# Fitting a helical minibinder to UPF0102 protein FD145_541

A glutamate projects from one of the target's helices, a negative charge beside a run of oily isoleucines. The target is UPF0102 protein FD145_541, from the Cyanobacteriota/Melainabacteria group, and the site covers this helix and parts of nearby strands.

Target sequence: MGKESFQIGITGEIIAVEYLTQKGLSVIDRNFHSQQGEIDIIAKDGDIIVFVEVKYYSFRSYGSPLGSVRKSKRQSIIHAAQTFLYKKNLRQINCRFDVISIYRDSGGKTNIDYIKDAFYVN

The binder is a 67-residue miniprotein whose helices are called helix 1 and helix 2 here.

Starting binder sequence: SQAEKEDLEMLPFLTNALRRAIRRAKEKGEDVKQVIREVYEPMVGFLRFPENKRRLERAKERFLAEQ

Structure prediction before any mutation:
Amino acid sequence: MGKESFQIGITGEIIAVEYLTQKGLSVIDRNFHSQQGEIDIIAKDGDIIVFVEVKYYSFRSYGSPLGSVRKSKRQSIIHAAQTFLYKKNLRQINCRFDVISIYRDSGGKTNIDYIKDAFYVN
Amino acid sequence: SQAEKEDLEMLPFLTNALRRAIRRAKEKGEDVKQVIREVYEPMVGFLRFPENKRRLERAKERFLAEQ
Repeated sequence: MGKESFQIGITGEIIAVEYLTQKGLSVIDRNFHSQQGEIDIIAKDGDIIVFVEVKYYSFRSYGSPLGSVRKSKRQSIIHAAQTFLYKKNLRQINCRFDVISIYRDSGGKTNIDYIKDAFYVN
Repeated sequence: SQAEKEDLEMLPFLTNALRRAIRRAKEKGEDVKQVIREVYEPMVGFLRFPENKRRLERAKERFLAEQ
């Protein structure tokens, strides 16, 4: 459980930034914080602002469907996204919420799954 | 082997991400030792096999030596 399995947060986000960059997105902010939540990565996909949650599923974190985000976490991310758009004076802009899942499979291989439009504002 | 191939698929992502992190720290005059501690050391944990860990270590040394 040392540093190899313990410190996924910063490294996981850096890996996700590289992955999104290779997919053609432009990462414009990281670790955006508001009082009601935080967003791991904010990127542009053309004219679309993309809010990205990075999840890591270790051996001990099994049980959730890949790409799923709990309702309360979705609400937090949505509130943080609204705060970001307000602070940047970005009105009437197309947005979406994506998830990057980093996980180890049963063989111990690390995998990266990118789920576009993982959830919506309702 | 298949397991070694699987690490080799992950190694390019880690190598590129590490290079970018070190370059950014150098460009901003930030502490590169902090990047090693907070980025490089956890990255080794994404690789399963010692040879691939050594390849990442060699890349780290190369990137530290770059201007």

Every structure and outcome below is a model's prediction, plausible but unconfirmed by experiment. All changes are made in the binder, and each variant is built from and compared with the current lead, the highest-ranking design so far.

## The binder's two helices

What happens on changing phenylalanine 46 to arginine, in helix 2? The variant ranks lower than the starting design. Neither has a reliable placement on the target, so contacts cannot explain the cost of trading an aromatic ring for a positive charge.

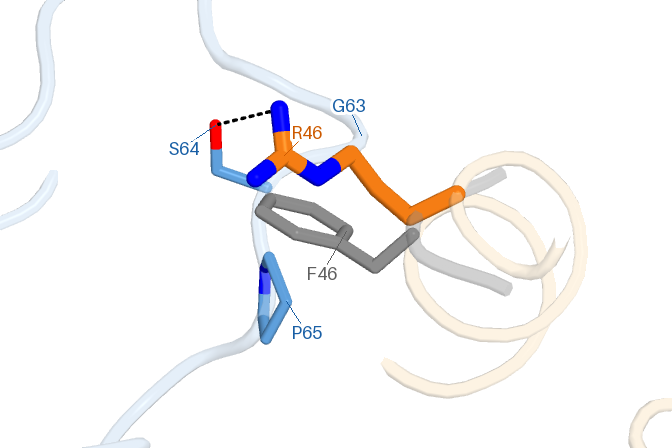
Phenylalanine 46 to arginine, with the old binder laid onto the new pose, the old side chain gray, the new one orange and target Gly63, Ser64 and Pro65 blue. Dashes in these pictures mark polar contacts in a single prediction; the text goes by what most predictions agree on, which may be fewer bonds.

How does helix 2 take arginine 37 to leucine together with methionine 43 to histidine? Predicted affinity is lower. One change removes a charge and the other puts a polar ring in place of a flexible, greasy chain. The binding arrangement is uncertain, and either could be responsible.

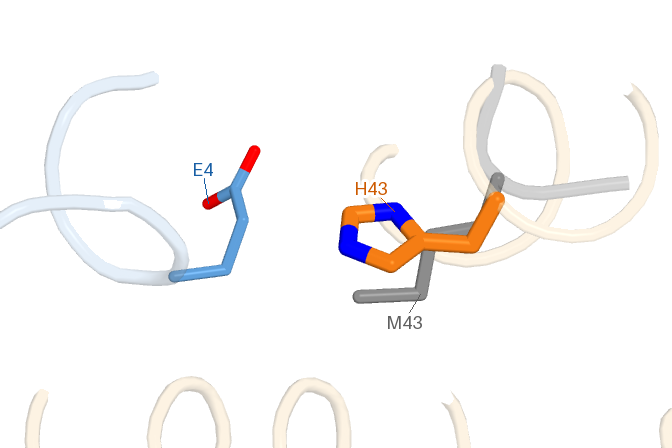
Methionine 43 to histidine near target Glu4, with the old binder laid onto the new pose.

What about methionine 10 to histidine with alanine 17 to phenylalanine, both in helix 1? This pair also ranks lower. Position 10 becomes more polar and position 17 much bulkier, but there are no dependable contacts to show which matters.

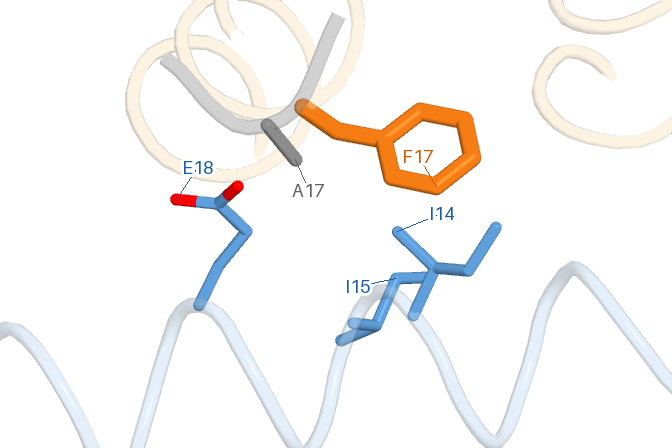
Alanine 17 to phenylalanine beside target Ile14, Ile15 and Glu18.

Does glutamate 6 to aspartate, early in helix 1, make a difference? The ranking is about the same. The side chain keeps its charge and shortens by one carbon, and the binder's placement stays unresolved. The starting design remains the current lead.

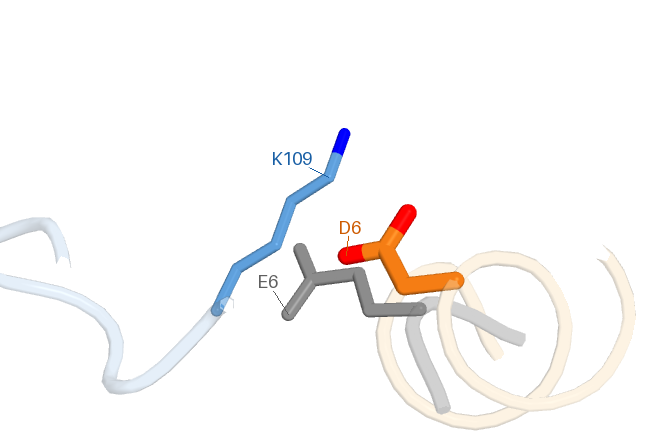
Glutamate 6 to aspartate near target Lys109.

What comes of changing arginine 20 to phenylalanine, farther along helix 1? Predicted affinity is lower. A long, charged side chain gives way to a rigid hydrophobic ring, though without a trustworthy pose the drop cannot be tied to a contact.

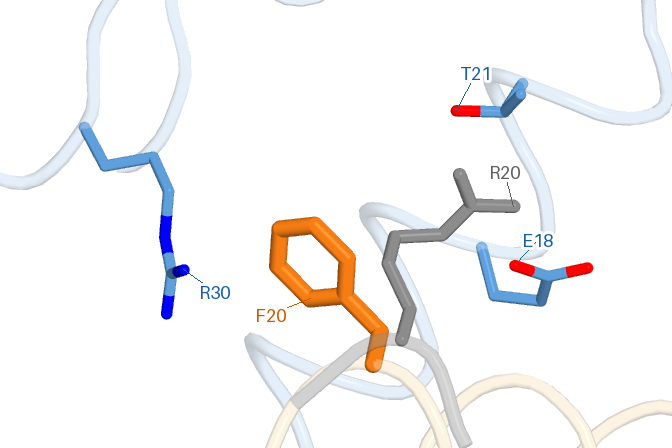
Arginine 20 to phenylalanine with target Glu18, Thr21 and Arg30.

## Along binder helix 1

How does arginine 24 to glutamate, a charge reversal in helix 1, fare? It ranks higher and becomes the current lead. The binder now takes a well-defined position, in which its Glu24 forms a salt bridge with Arg30 on a target strand. The original arginine would have brought positive charge toward positive charge, so the change plausibly turns repulsion into attraction.

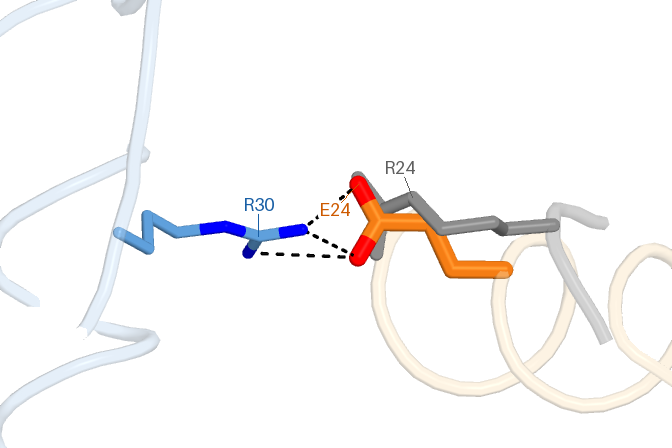
Arginine 24 to glutamate opposite target Arg30.

What if alanine 17 to arginine, in helix 1, is combined with phenylalanine 46 to histidine, in helix 2? Predicted affinity is far lower. In the current lead, Ala17 rests against target Glu18, while Phe46 lies on target Ile15, Ile102 and Thr110. The variant has no settled pose. Arginine may be too large for its space, and histidine too polar for the isoleucines, but the pair does not separate these effects.

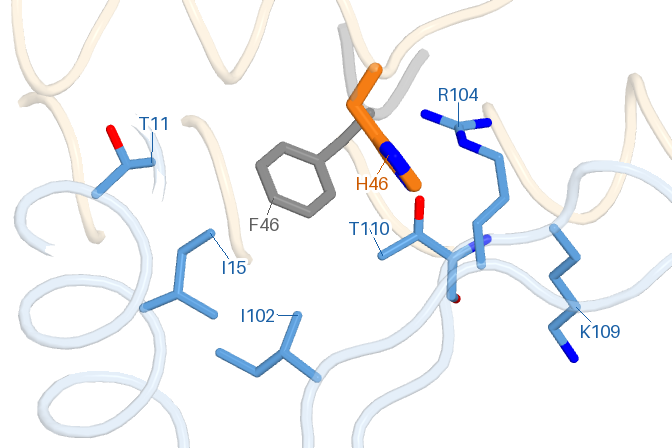
Phenylalanine 46 to histidine, laid onto the earlier pose, near target Ile15, Ile102 and Thr110.

And alanine 17 to leucine on its own? This variant ranks far lower. Where Ala17 meets target Glu18 in the current lead, the leucine version cannot be placed reliably. Leucine is uncharged and well suited to helices, so size is the likely problem: the binder and target helices seem to leave room for little more than a methyl group.

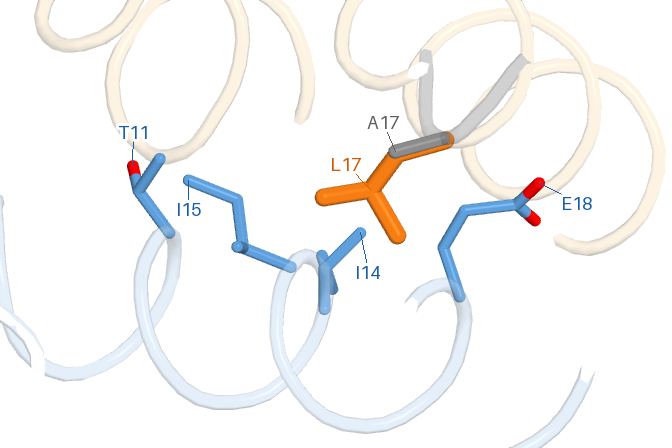
Alanine 17 to leucine, laid onto the earlier pose, among target Thr11, Ile14, Ile15 and Glu18.

Where does glutamate 6 to arginine in helix 1, with arginine 37 to lysine in helix 2, leave the design? Its predicted affinity is much lower. Beforehand, binder Glu6 lies against target Lys109 and binder Arg37 only grazes target Gln7; afterward, the pose is uncertain. An arginine facing the target's lysine could be repelled, although the change at position 37 may also contribute.

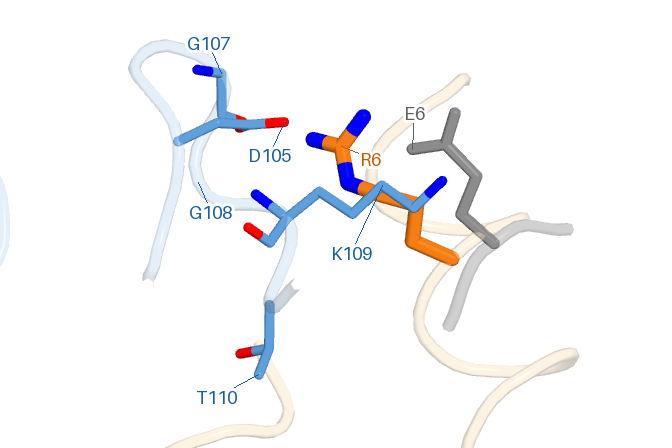
Glutamate 6 to arginine, laid onto the earlier pose, near target Asp105, Lys109 and Thr110.

What does arginine 20 to glutamine do? The variant ranks lower. In the current lead, Arg20 reaches from helix 1 to form a salt bridge with target Glu18, the glutamate beside the isoleucines. With glutamine the placement becomes doubtful. Neither glutamine nor the earlier phenylalanine supplies a positive charge, which suggests that the charge pairing matters.

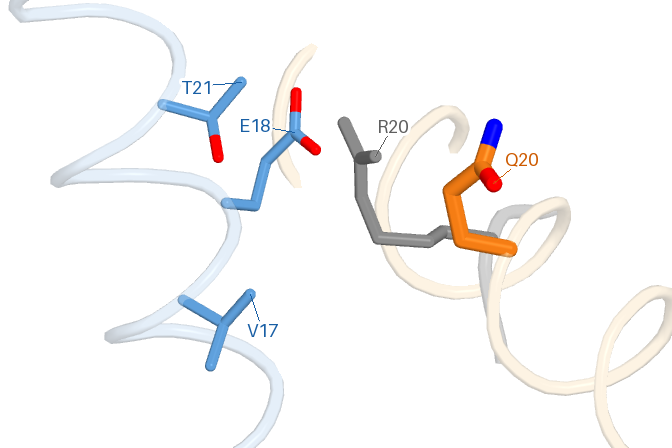
Arginine 20 to glutamine with target Val17, Glu18 and Thr21.

How does helix 1 respond to phenylalanine 13 to isoleucine together with alanine 21 to leucine? Predicted affinity is far higher, and both changes join Glu24 in the current lead. Binder Phe13 touches target Ile15, Glu18, Tyr19, Gln22 and Ile112, whereas the smaller Ile13 keeps to Glu18, Tyr19 and Gln22. Binder Leu21 meets target Ile14 as the alanine does, but offers more hydrophobic surface.

The whole binder also shifts. Its Ala17 moves from target Glu18 onto Ile14 and Ile15, and its Arg20 gains contact with Ile14. Binder Glu6 leaves target Lys109, and binder Lys28 is no longer near the like charge of target Arg30. The helices may nest better this way, though neither change can be credited alone.

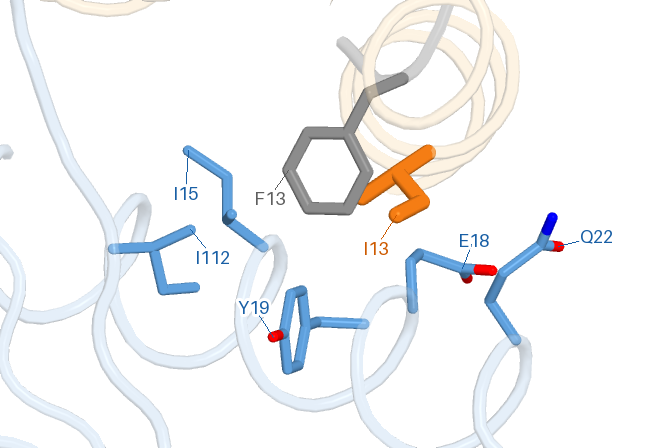
Phenylalanine 13 to isoleucine with target Ile15, Glu18, Tyr19, Gln22 and Ile112.

## Binder helix 2, opposite target Gln7 and Thr11

What follows from glutamine 34 to phenylalanine plus glutamate 38 to proline, in helix 2? The variant ranks far lower. Position 34 makes no lasting contact with the target in either form, and position 38 just brushes target Gln7 in both, yet the binder shifts. These contacts explain little. Proline lacks the backbone hydrogen that a helix needs and may distort helix 2, while the phenylalanine may be left exposed.

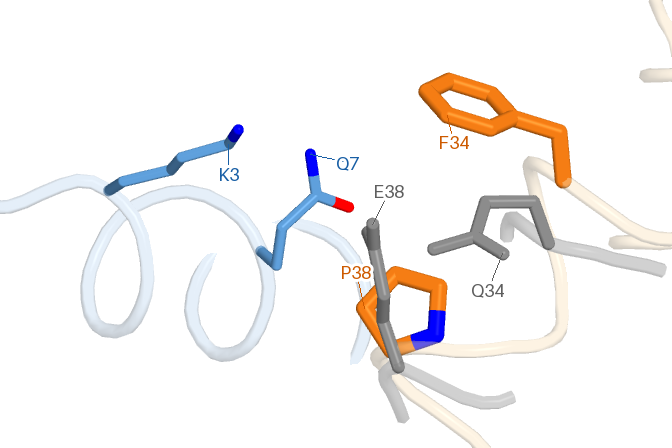
Glutamine 34 to phenylalanine and glutamate 38 to proline, with target Lys3 and Gln7.

How do glutamate 24 to tryptophan in helix 1 and valine 39 to threonine in helix 2 work together? Predicted affinity is lower. Binder Trp24 leans on target Ile10 but gives up the salt bridge to target Arg30. Binder Val39 touches target Gln7 and Thr11, whereas Thr39 keeps only Thr11. Binder Arg20 is no longer close to target Arg30, but that relief and the new packing apparently do not offset the losses.

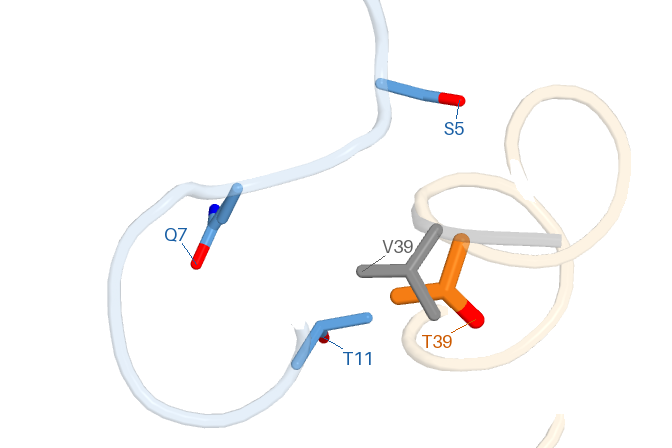
Valine 39 to threonine near target Ser5, Gln7 and Thr11.

What about valine 39 to histidine alone? It ranks higher, and His39 is carried forward in the current lead. The histidine trades valine's contact with target Gln7 for one with Ile10, and it both rests on and hydrogen-bonds to target Thr11. A ring that can pack and hydrogen-bond seems well matched to this partly polar patch. Farther along, binder Phe46 gains contact with target Ile102 and loses it with Asn111.

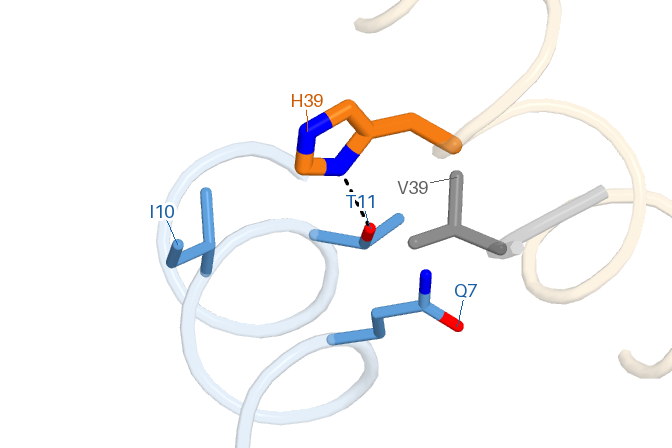
Valine 39 to histidine with target Gln7, Ile10 and Thr11.

## The target's helical face and its edges

What is the effect of alanine 17 to asparagine, in the middle of helix 1? Predicted affinity is far lower. Ala17 in the current lead is tucked among target Ile14, Ile15 and Glu18, and the variant finds no dependable pose. Burying a polar amide against isoleucines may be costly, but hydrophobic leucine also ranks far lower here, so extra bulk is the likelier common cause.

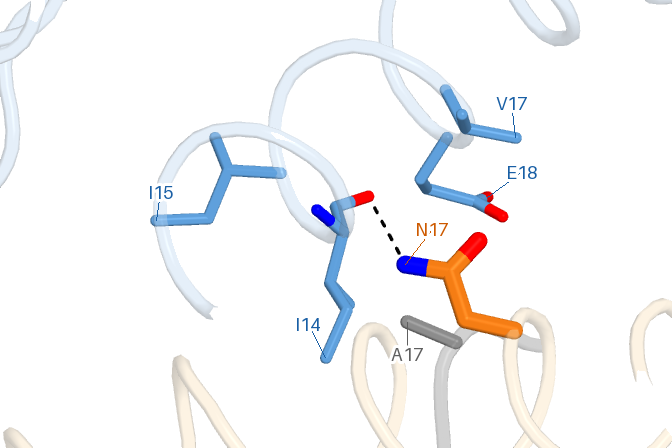
Alanine 17 to asparagine among target Ile14, Ile15, Val17 and Glu18.

What if isoleucine 13 to glutamate accompanies alanine 17 to asparagine? The pair ranks far lower than the current lead. Binder Ile13 lies against target Glu18, Tyr19 and Gln22, a helical turn from binder Ala17, while the variant's placement is unclear. A glutamate there might repel target Glu18, but the asparagine alone produces a large drop, so the glutamate's share is unknown.

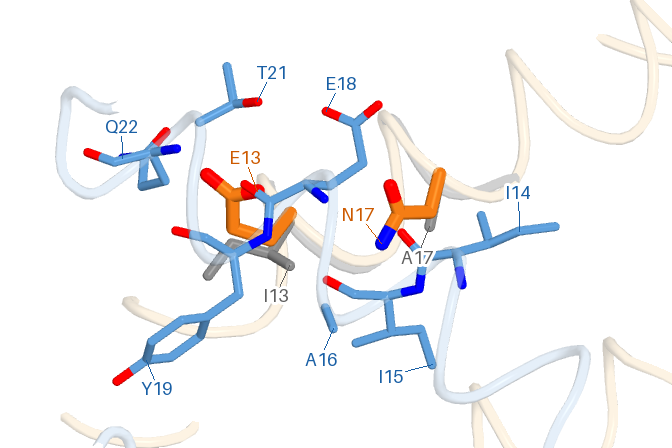
Isoleucine 13 to glutamate and alanine 17 to asparagine, laid onto the earlier pose, near target Ile14, Ile15, Glu18, Tyr19 and Gln22.

How does leucine 14 to tyrosine, also in helix 1, turn out? Predicted affinity is much lower. Both side chains touch target Ile15, and the differences lie elsewhere. Binder Glu9 loses its salt bridge with target Lys23, binder Met10 leaves target Tyr19, and binder Gly45 loses its backbone-to-backbone hydrogen bond with target Thr110. In exchange, the Gly45 backbone bonds to target Arg104 and binder Glu6 forms a salt bridge with target Lys109. The larger ring probably pushes the surrounding interface into a poorer fit.

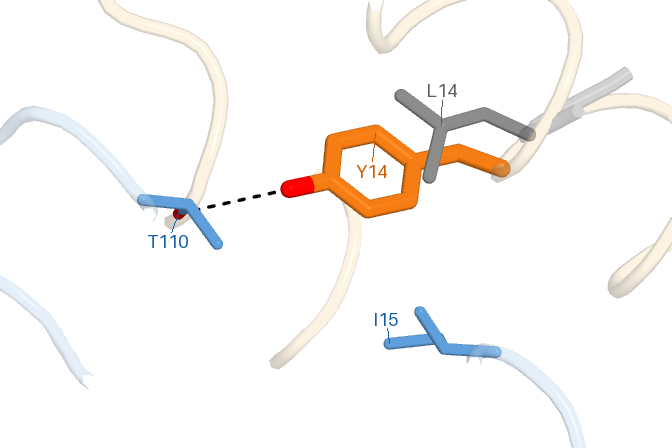
Leucine 14 to tyrosine with target Ile15 and Thr110.

What results from methionine 10 to phenylalanine with leucine 14 to asparagine? The variant ranks far lower. In the current lead, Met10 sits on target Tyr19 and Ile112, and Leu14 on target Ile15. With both helix 1 residues changed, no clear binding arrangement remains. A stiff ring may fit less well than methionine, and asparagine is a poor partner for isoleucine; either could account for the result.

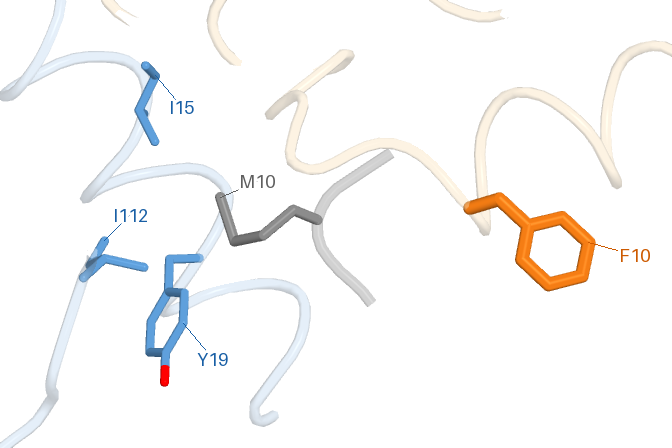
Methionine 10 to phenylalanine, laid onto the earlier pose, beside target Ile15, Tyr19 and Ile112.

Where does glutamate 24 to tyrosine rank? It ranks lower, so the current lead keeps Glu24. The salt bridge from helix 1 to target Arg30 disappears, and the tyrosine finds no steady partner. Binder Arg20 settles against target Glu18 and is no longer near Arg30, without making up the difference. Taken with arginine and tryptophan at position 24, this suggests that negative charge is what counts there.

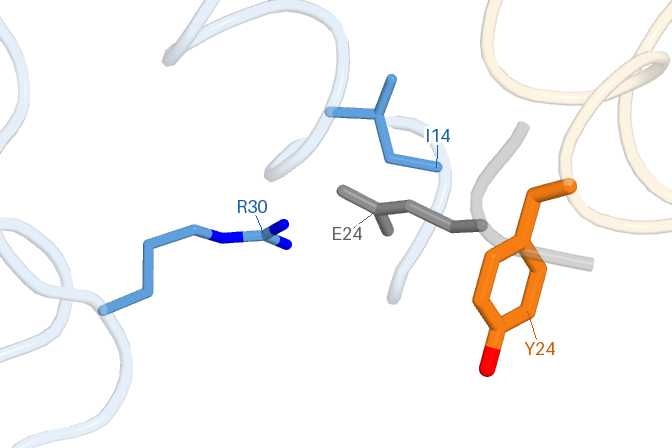
Glutamate 24 to tyrosine with target Ile14 and Arg30.

## The whole interface

The best design overall combines arginine 24 to glutamate, phenylalanine 13 to isoleucine, alanine 21 to leucine and valine 39 to histidine. It ranks far higher than the start, and its interface is predicted with confidence.

Final binder sequence: SQAEKEDLEMLPILTNALRRLIREAKEKGEDVKQVIREHYEPMVGFLRFPENKRRLERAKERFLAEQ

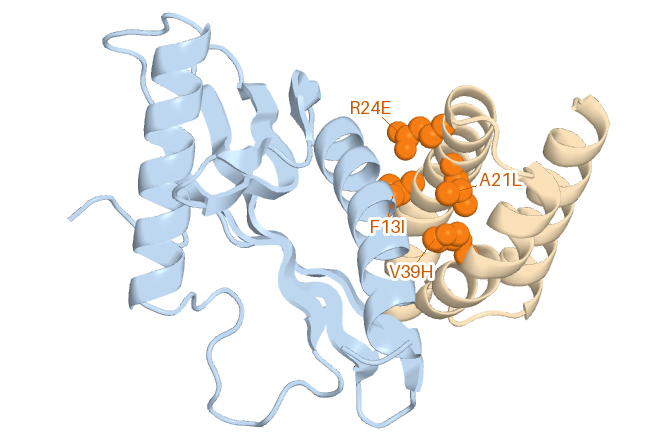
The final complex, with the target pale blue, the binder pale orange and the side chains that differ from the start as orange spheres.

The predictions favor a close, hydrophobic fit along the target's helix. At its center is a very small side chain, binder Ala17, against target Ile14, Ile15 and Glu18. Around it lie medium-sized, nonaromatic binder residues: Met10 on target Tyr19 and Ile112, Leu14 on target Ile15, and, favored as a pair, Ile13 by target Tyr19 and Leu21 on target Ile14. From helix 2, the predictions prefer a hydrophobic ring, Phe46, between the target's helix and strands, and a hydrogen-bonding ring, His39, at target Thr11.

Along the edges they favor opposite charges, with binder Arg20 facing target Glu18 and binder Glu24 facing target Arg30. The modelled complex also pairs binder Glu9 with target Lys23 and links the backbones of binder Gly45 and target Thr110.

The predictions argue against anything larger than alanine at binder position 17, a bulky ring at 14, a charge at 46, and loss of the matching charge at 20 or 24. Less certainly, because these changes come only in pairs, they also disfavor polar side chains at 10, 13 and 14 and a proline at position 38 in helix 2.